# Editing a nanobody against a YchJ-like protein

The target is a YchJ-like middle NTF2-like domain-containing protein from Bacteroidota.

Target sequence: MNCYCGSLKPYKNCCEIAHNQLAQVKTAEQLMRSRYSAFVLANGDYLMESHHSSTRPIKEKKAITNWAKSVQWIKLEVLETSKGKEQDNEGTVTFNAYFYENGNVEVIHEKSAFIKENNTWKYLGYSK

Starting nanobody, numbered sequentially along the chain: EVKLVESGGGLVQPGGSLRLSCAASGRIFSIGGMGWYRQTPGKQRDLVAGITSSGSTNYGDSVKGRFTISRDNTKNTVYLQMNSLKPEDTAVYYCAARVFLSFGLPPEYYWGQGTQVTVSS

Co-folded model of the target and the binder:
Amino acid sequence: MNCYCGSLKPYKNCCEIAHNQLAQVKTAEQLMRSRYSAFVLANGDYLMESHHSSTRPIKEKKAITNWAKSVQWIKLEVLETSKGKEQDNEGTVTFNAYFYENGNVEVIHEKSAFIKENNTWKYLGYSK
Amino acid sequence: EVKLVESGGGLVQPGGSLRLSCAASGRIFSIGGMGWYRQTPGKQRDLVAGITSSGSTNYGDSVKGRFTISRDNTKNTVYLQMNSLKPEDTAVYYCAARVFLSFGLPPEYYWGQGTQVTVSS
Repeated sequence: MNCYCGSLKPYKNCCEIAHNQLAQVKTAEQLMRSRYSAFVLANGDYLMESHHSSTRPIKEKKAITNWAKSVQWIKLEVLETSKGKEQDNEGTVTFNAYFYENGNVEVIHEKSAFIKENNTWKYLGYSK
Repeated sequence: EVKLVESGGGLVQPGGSLRLSCAASGRIFSIGGMGWYRQTPGKQRDLVAGITSSGSTNYGDSVKGRFTISRDNTKNTVYLQMNSLKPEDTAVYYCAARVFLSFGLPPEYYWGQGTQVTVSS
């Protein structure tokens, strides 16, 4: 079974590594792919843990999880990255996330900002 | 705060045309589906037309062939071109958008305040 994030590796050898241990994530792109897979799996705990503490939406955990369950995820398309390599402390990933909602295809397009917190990659929010 | 502001409503004769606009403003990260709904007094809001972020469109049966929805993602604006207007099209037209403030937050539906369209002789 290929990973949900589109990496062509089995989930066990891709995003499951991150889901079991966030500290194993080495790049911002890996974090983005693991967060997309967490949306597909409605893994709210991972979405909170992988979110930077300054922007983490703890009060919205259940709402995010319920929304993720309510749609049919199609694919993730990583378009561009800037910095975000293992040696960097910050980076961006621009992506399209496709899903069915109420019989319609929707696309989320975001340039996401990532930054290290205690030497661990975290999602910060959108970047302009 | 996100706001949706409709414009372009008014009074028009049967057979006429109007173009509605709805601009979304505020701290917006991404807008998914956008659409137009209409409501007459005492009734529920009915879907008129919807458009996904990828451009796919959906129309209510009573407006197919007469109304066209479009969007300009650079301006966060959705348009409704209404042709061959009938008295039955008289209603308050509301813009709606599914707004993502961040991919890490749940999306929400936002509604405009509405714009009146009146079709009469």

Every structure and outcome here is computed, and none comes from a measurement.

## CDR3 and CDR2

Q: What does changing the binder's Gly104 to Ile do in CDR3?

A: It is expected to reduce affinity relative to the starting design, our initial reference. Neither has a reliably modelled position on the target, so contacts cannot explain the loss.

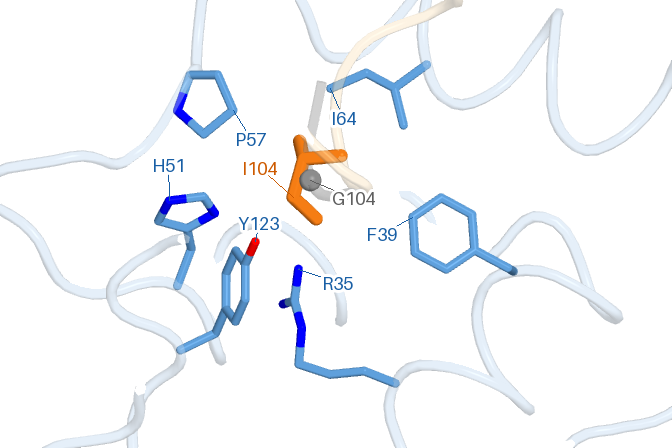
Gly104 to Ile, with the old side chain gray, the new one orange and target residues, including Phe39 and Ile64, blue. Dashes in these pictures mark polar contacts in a single prediction; the discussion ignores those that don't recur across predictions.

Q: What about Ser53 to Thr, in CDR2?

A: Predicted binding is essentially unchanged. Threonine keeps the hydroxyl and adds a methyl group, and the binder's placement stays uncertain.

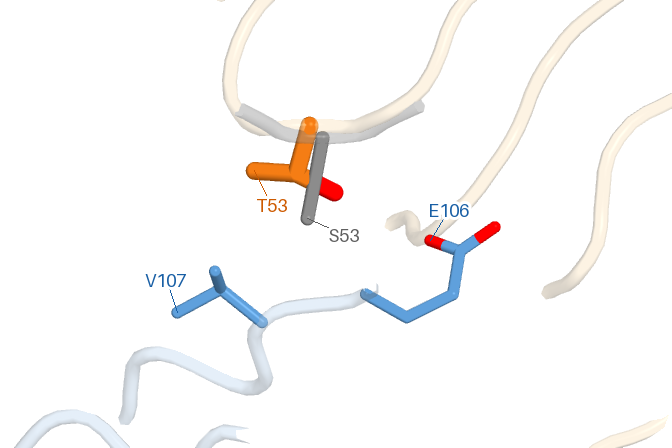
Ser53 to Thr, with target Glu106 and Val107.

Q: How does Phe103 to Thr fare in CDR3?

A: Predicted binding is reduced. An aromatic ring gives way to a small polar group, but there is no dependable pose to interpret.

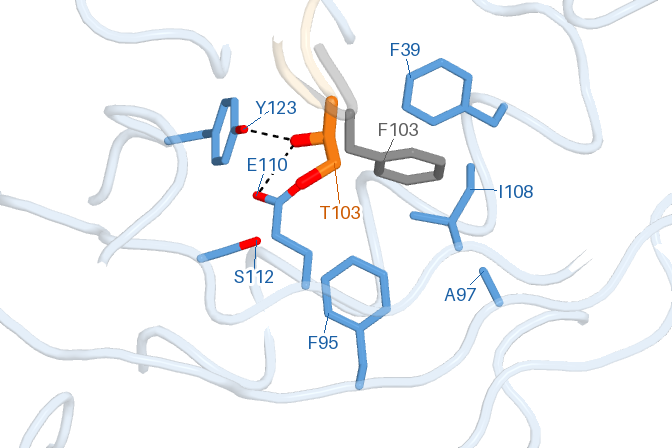
Phe103 to Thr, with target Phe39, Phe95 and Ile108.

Q: And Arg98 to Trp, in the same loop?

A: This edit is expected to reduce affinity. It trades positive charge for aromatic bulk, with the contacts still unresolved.

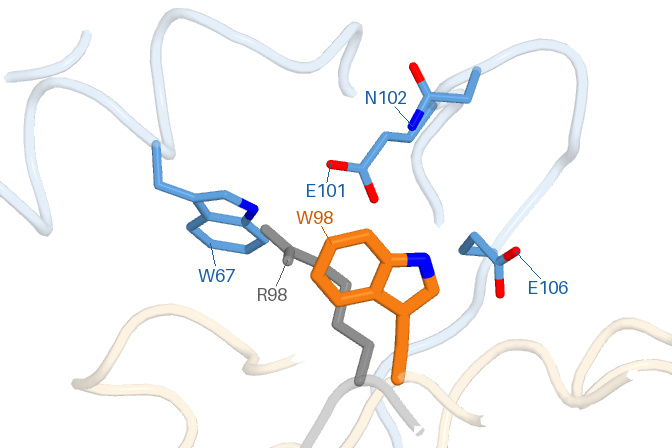
Arg98 to Trp, with target Trp67 and Glu101.

Q: What if one variant combines Thr52 to Ser, Asn58 to Asp, Arg98 to Lys and Pro107 to Leu?

A: Predicted binding falls, so the starting design remains the reference. With edits in both loops and no trustworthy pose, no single change can be blamed.

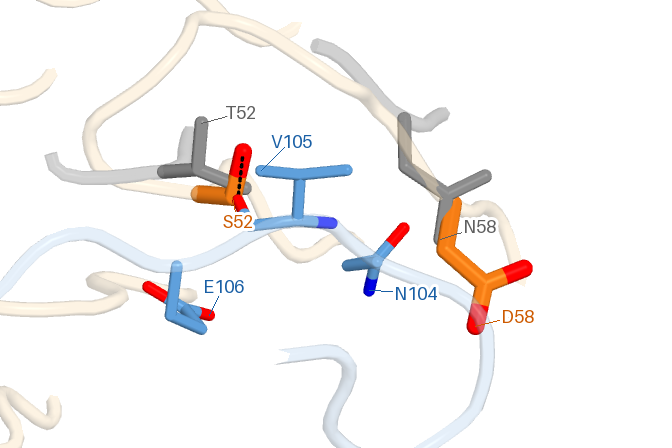
Thr52 to Ser and Asn58 to Asp, with target Asn104, Val105 and Glu106.

## CDR1 and CDR3 along the target's strands

Q: What follows from Gly33 to Pro, in CDR1?

A: Predicted binding is improved, and this variant becomes the reference. A credible pose emerges, with Pro33 resting against target Glu106. Proline restricts a backbone that glycine leaves flexible, which may help organize the loop.

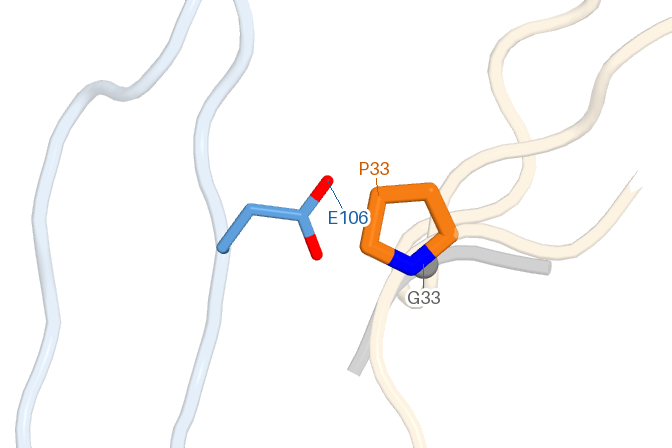
Gly33 to Pro, with target Glu106.

Q: What does Phe100 to Tyr do in CDR3?

A: It is expected to enhance affinity greatly, and joins the reference. The ring still meets target Trp67, Phe99 and Ile108, now also touching Glu106 and hydrogen bonding to Glu101. Tyrosine plausibly suits this spot because a carboxylate borders the hydrophobic patch. Elsewhere, binder Phe103 gains contact with target Tyr36, while binder Phe29 leaves target Glu110.

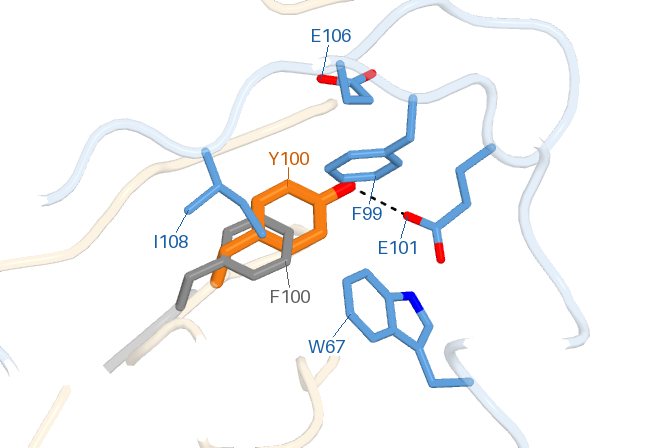
Phe100 to Tyr, with target Trp67, Phe99 and Glu101.

Q: How does CDR1 take Phe29 to Asn?

A: Predicted binding is about the same, and the reference stands. Phe29 has no lasting partner, whereas asparagine touches target Glu110 and Tyr126 and hydrogen bonds to Glu110 and the His109 backbone. Losses may offset this: binder Ser30 and Ser102 give up hydrogen bonds to target His109 and Tyr123, respectively, and binder Tyr100 leaves target Trp67.

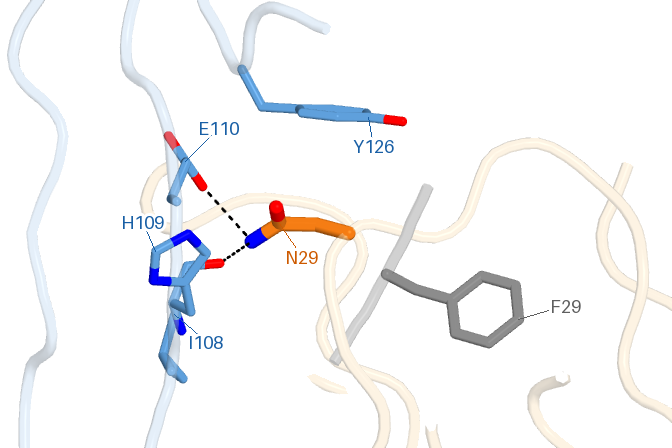
Phe29 to Asn, with target His109, Glu110 and Tyr126.

## The tip of CDR3

Q: What happens with Phe103 to Gly?

A: Predicted binding hardly changes, and Phe103 stays. Its ring sits among target Met32, Tyr36, Phe39, Trp73, Phe95, Ala97 and Ile108. Glycine gives up that packing and switches a backbone hydrogen bond from target Glu110 to Tyr123, while its CDR3 neighbors lose contacts too. New hydrogen bonds from binder Ser53 and Ser54 to target Val105, Glu106 and Val107 may compensate.

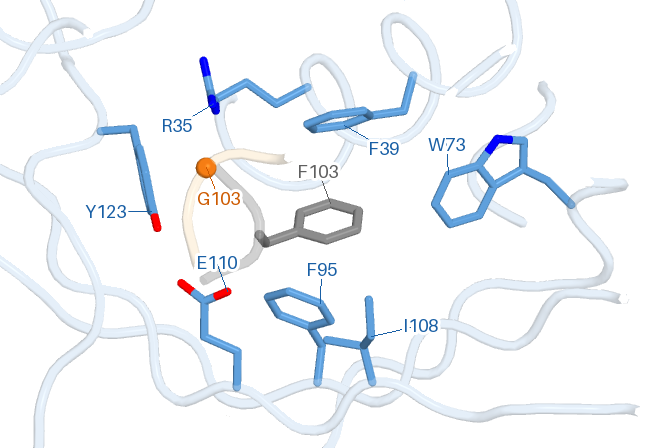
Phe103 to Gly, with target Phe39, Trp73 and Tyr123.

Q: And Leu105 to Gly?

A: Expected affinity is roughly unchanged, as is the case for Phe103 to Gly, and the reference stays. Leucine leans on target Pro57, while glycine only grazes target Ile64, suggesting that this side chain contributes little.

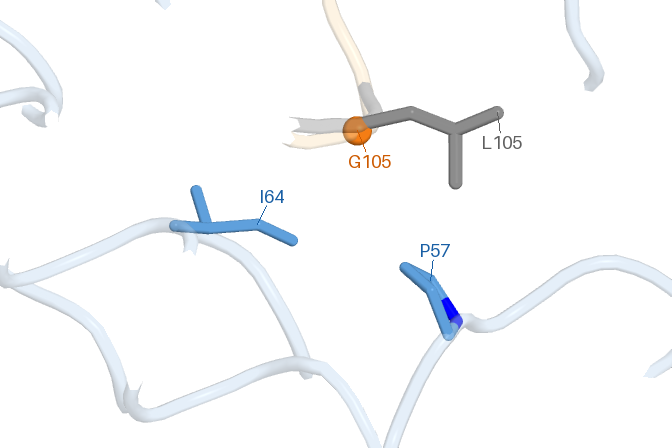
Leu105 to Gly, with target Pro57 and Ile64.

## Across all three loops

Q: What does Thr52 to Ser do alone, in CDR2?

A: It is expected to enhance affinity and is carried into the reference. Both residues lie against target Asn104, so the contacts do not explain why dropping a methyl group helps.

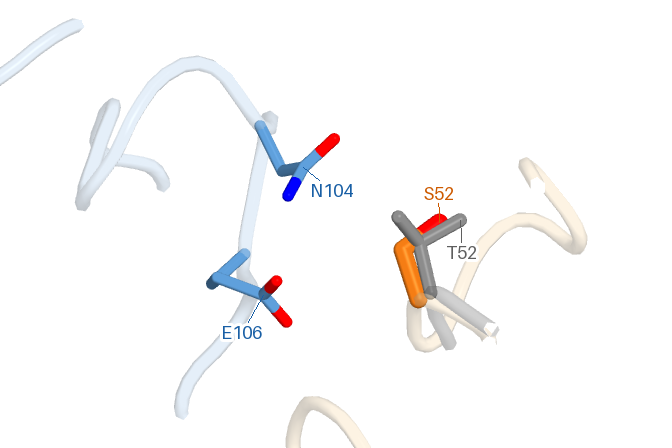
Thr52 to Ser, with target Asn104 and Glu106.

Q: With Ser52 in place, how does Phe29 to Asn fare?

A: Predicted binding is reduced. Phe29 now touches target Tyr126; asparagine keeps that contact and adds packing and a hydrogen bond with target Glu110. CDR2 gains hydrogen bonds too, but binder Tyr100 leaves target Glu106 and binder Ser102 loses its bond to target Tyr123. The contacts do not clearly account for the net loss.

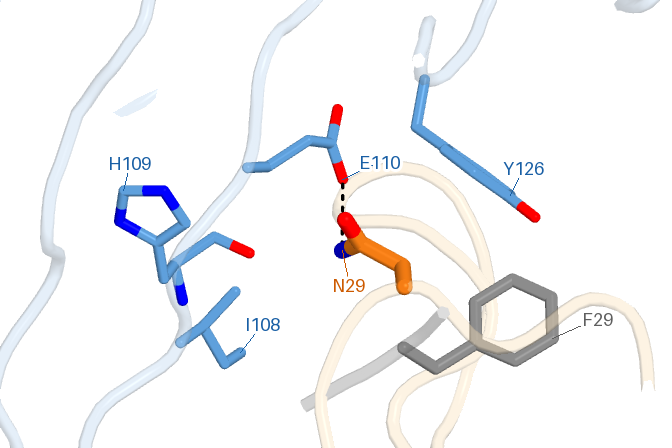
Phe29 to Asn, with target Ile108, Glu110 and Tyr126.

Q: What about Ser52 to Thr, Arg98 to Gly, Tyr100 to Phe and Phe103 to Tyr together?

A: Predicted binding is sharply reduced, and the binder can no longer be placed reliably. This variant reverses two earlier gains and removes the arginine that forms a salt bridge with target Glu101, though each edit's share is unknown.

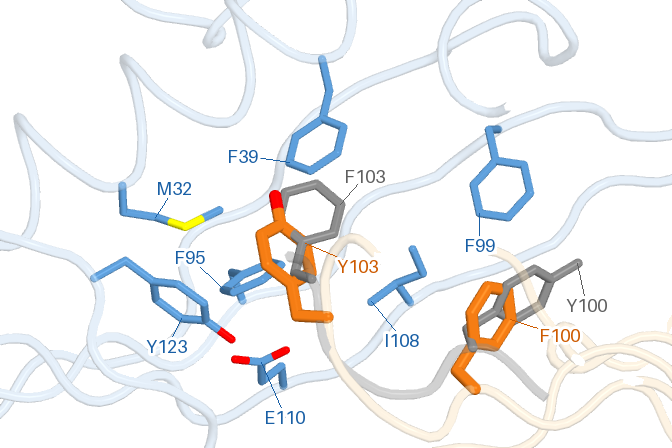
Phe103 to Tyr and Tyr100 to Phe, with target Phe39, Phe95 and Phe99.

Q: What does Phe103 to Tyr do by itself?

A: It is expected to reduce affinity. The ring keeps the same neighbors, and its backbone still hydrogen bonds to target Glu110, but no longer to Arg35. A hydroxyl may be unwelcome in this hydrophobic pocket, which would fit threonine's earlier loss and the tolerance of glycine.

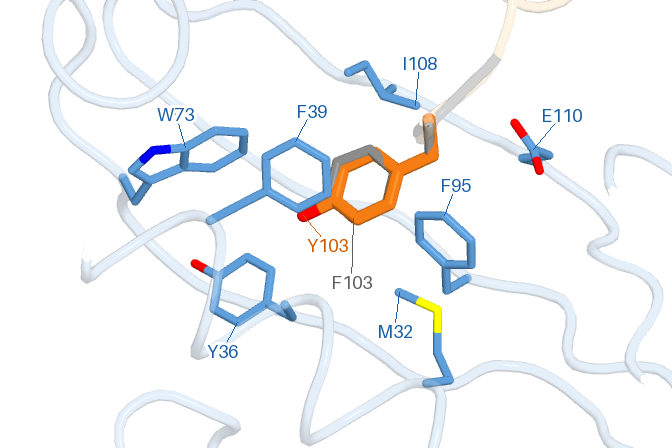
Phe103 to Tyr, with target Met32, Tyr36 and Trp73.

Q: How does Ile28 to Phe play out in CDR1?

A: Predicted binding drops steeply, and the reference holds. Neither residue makes a persistent target contact. Binder Tyr100 loses touch with target Glu106, but that hardly explains so large an effect.

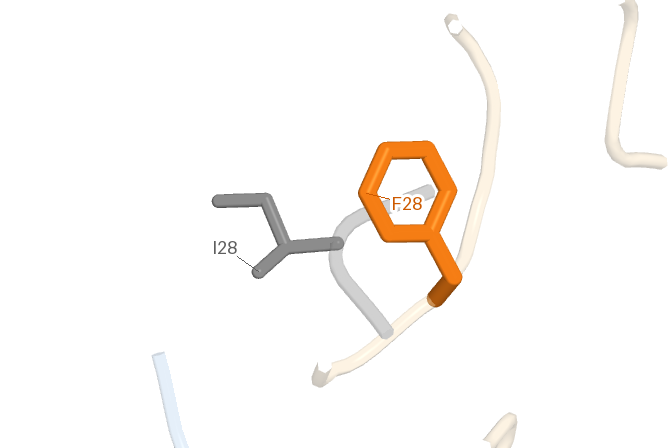
Ile28 to Phe, with the old binder laid onto the new pose and no target residue close enough to draw.

Q: What if Ile28 to Phe comes with Phe29 to Asn, Pro33 to Tyr and Ser54 to Leu?

A: Predicted binding is improved, and all four edits enter the reference. The backbone of binder Phe28 hydrogen bonds to target Tyr126. Asn29 keeps the Tyr126 contact, meets target Glu110 and bonds to the target's His109 backbone, which binder Ser30 releases. Tyr33 lies against target Asn104, whereas proline touched Glu106.

In CDR2, Leu54 reaches target Val105 and Val107, a hydrophobic match where serine had no regular partner, and Ser53 gains hydrogen bonds to target Glu106 and Val107. Binder Tyr100 loses target Trp67 and Glu106. Two of these edits are unfavorable alone in the same reference, so either context changes their effect or the others outweigh them.

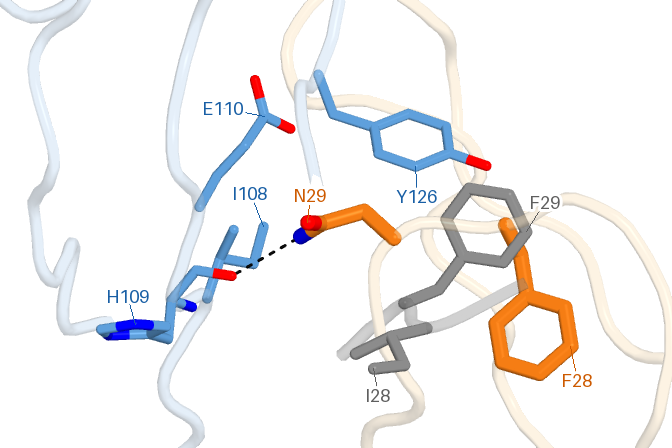
Phe29 to Asn and Ile28 to Phe, with target His109, Glu110 and Tyr126.

Q: What does Arg98 to Gly do alone, in CDR3?

A: It is expected to reduce affinity, so Arg98 stays. The salt bridge to target Glu101 disappears, and glycine offers nothing in its place. Losing that charge pair is a likely cause.

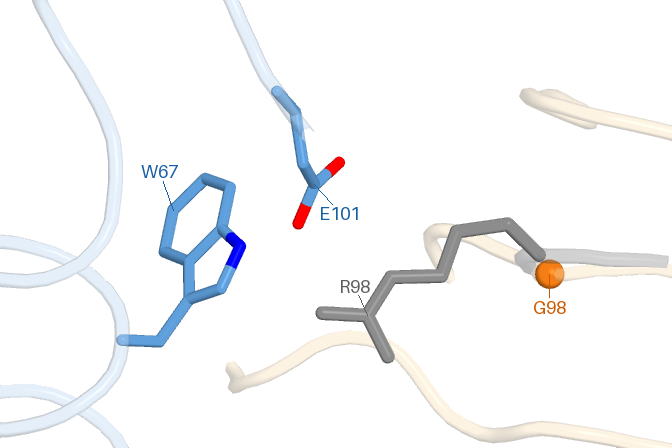
Arg98 to Gly, with target Trp67 and Glu101.

## The whole interface

The best design carries Ile28 to Phe, Phe29 to Asn, Gly33 to Tyr, Thr52 to Ser, Ser54 to Leu and Phe100 to Tyr. Its predicted binding is greatly improved over the start, and its interface is confidently modelled.

Final sequence: EVKLVESGGGLVQPGGSLRLSCAASGRFNSIGYMGWYRQTPGKQRDLVAGISSLGSTNYGDSVKGRFTISRDNTKNTVYLQMNSLKPEDTAVYYCAARVYLSFGLPPEYYWGQGTQVTVSS

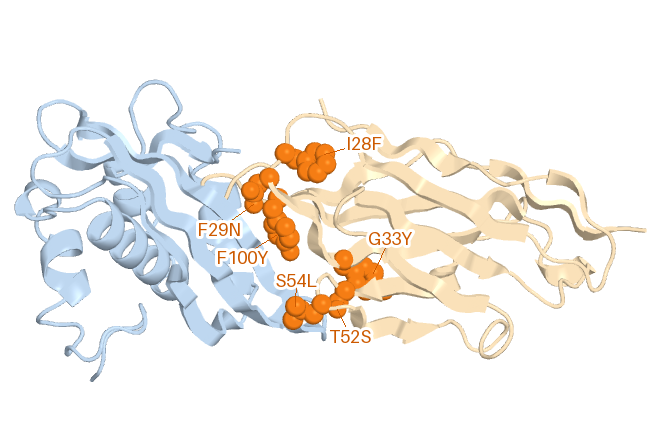
The final complex, with the target pale blue, the binder pale orange and side chains that differ from the start as orange spheres.

In CDR3, the predictions favor a positive Arg98 and a hydrogen-bonding Tyr100, both engaging target Glu101, with the tyrosine ring against target Phe99 and Ile108. Binder Phe103 fills the hydrophobic pocket, although glycine is tolerated there and at position 105. Binder Pro106 and Pro107 cover the target's surface from Glu60 to Trp67.

In CDR2, they favor a small Ser52 beside target Asn104, with Ser53 hydrogen bonding to the adjoining strand. Hydrophobic Leu54, aromatic Phe28 and Tyr33, and polar Asn29 are supported only as a set. The predictions argue against replacing binder Arg98, putting a hydroxyl at position 103, changing Gly104 to Ile, or introducing Phe28 or Asn29 alone.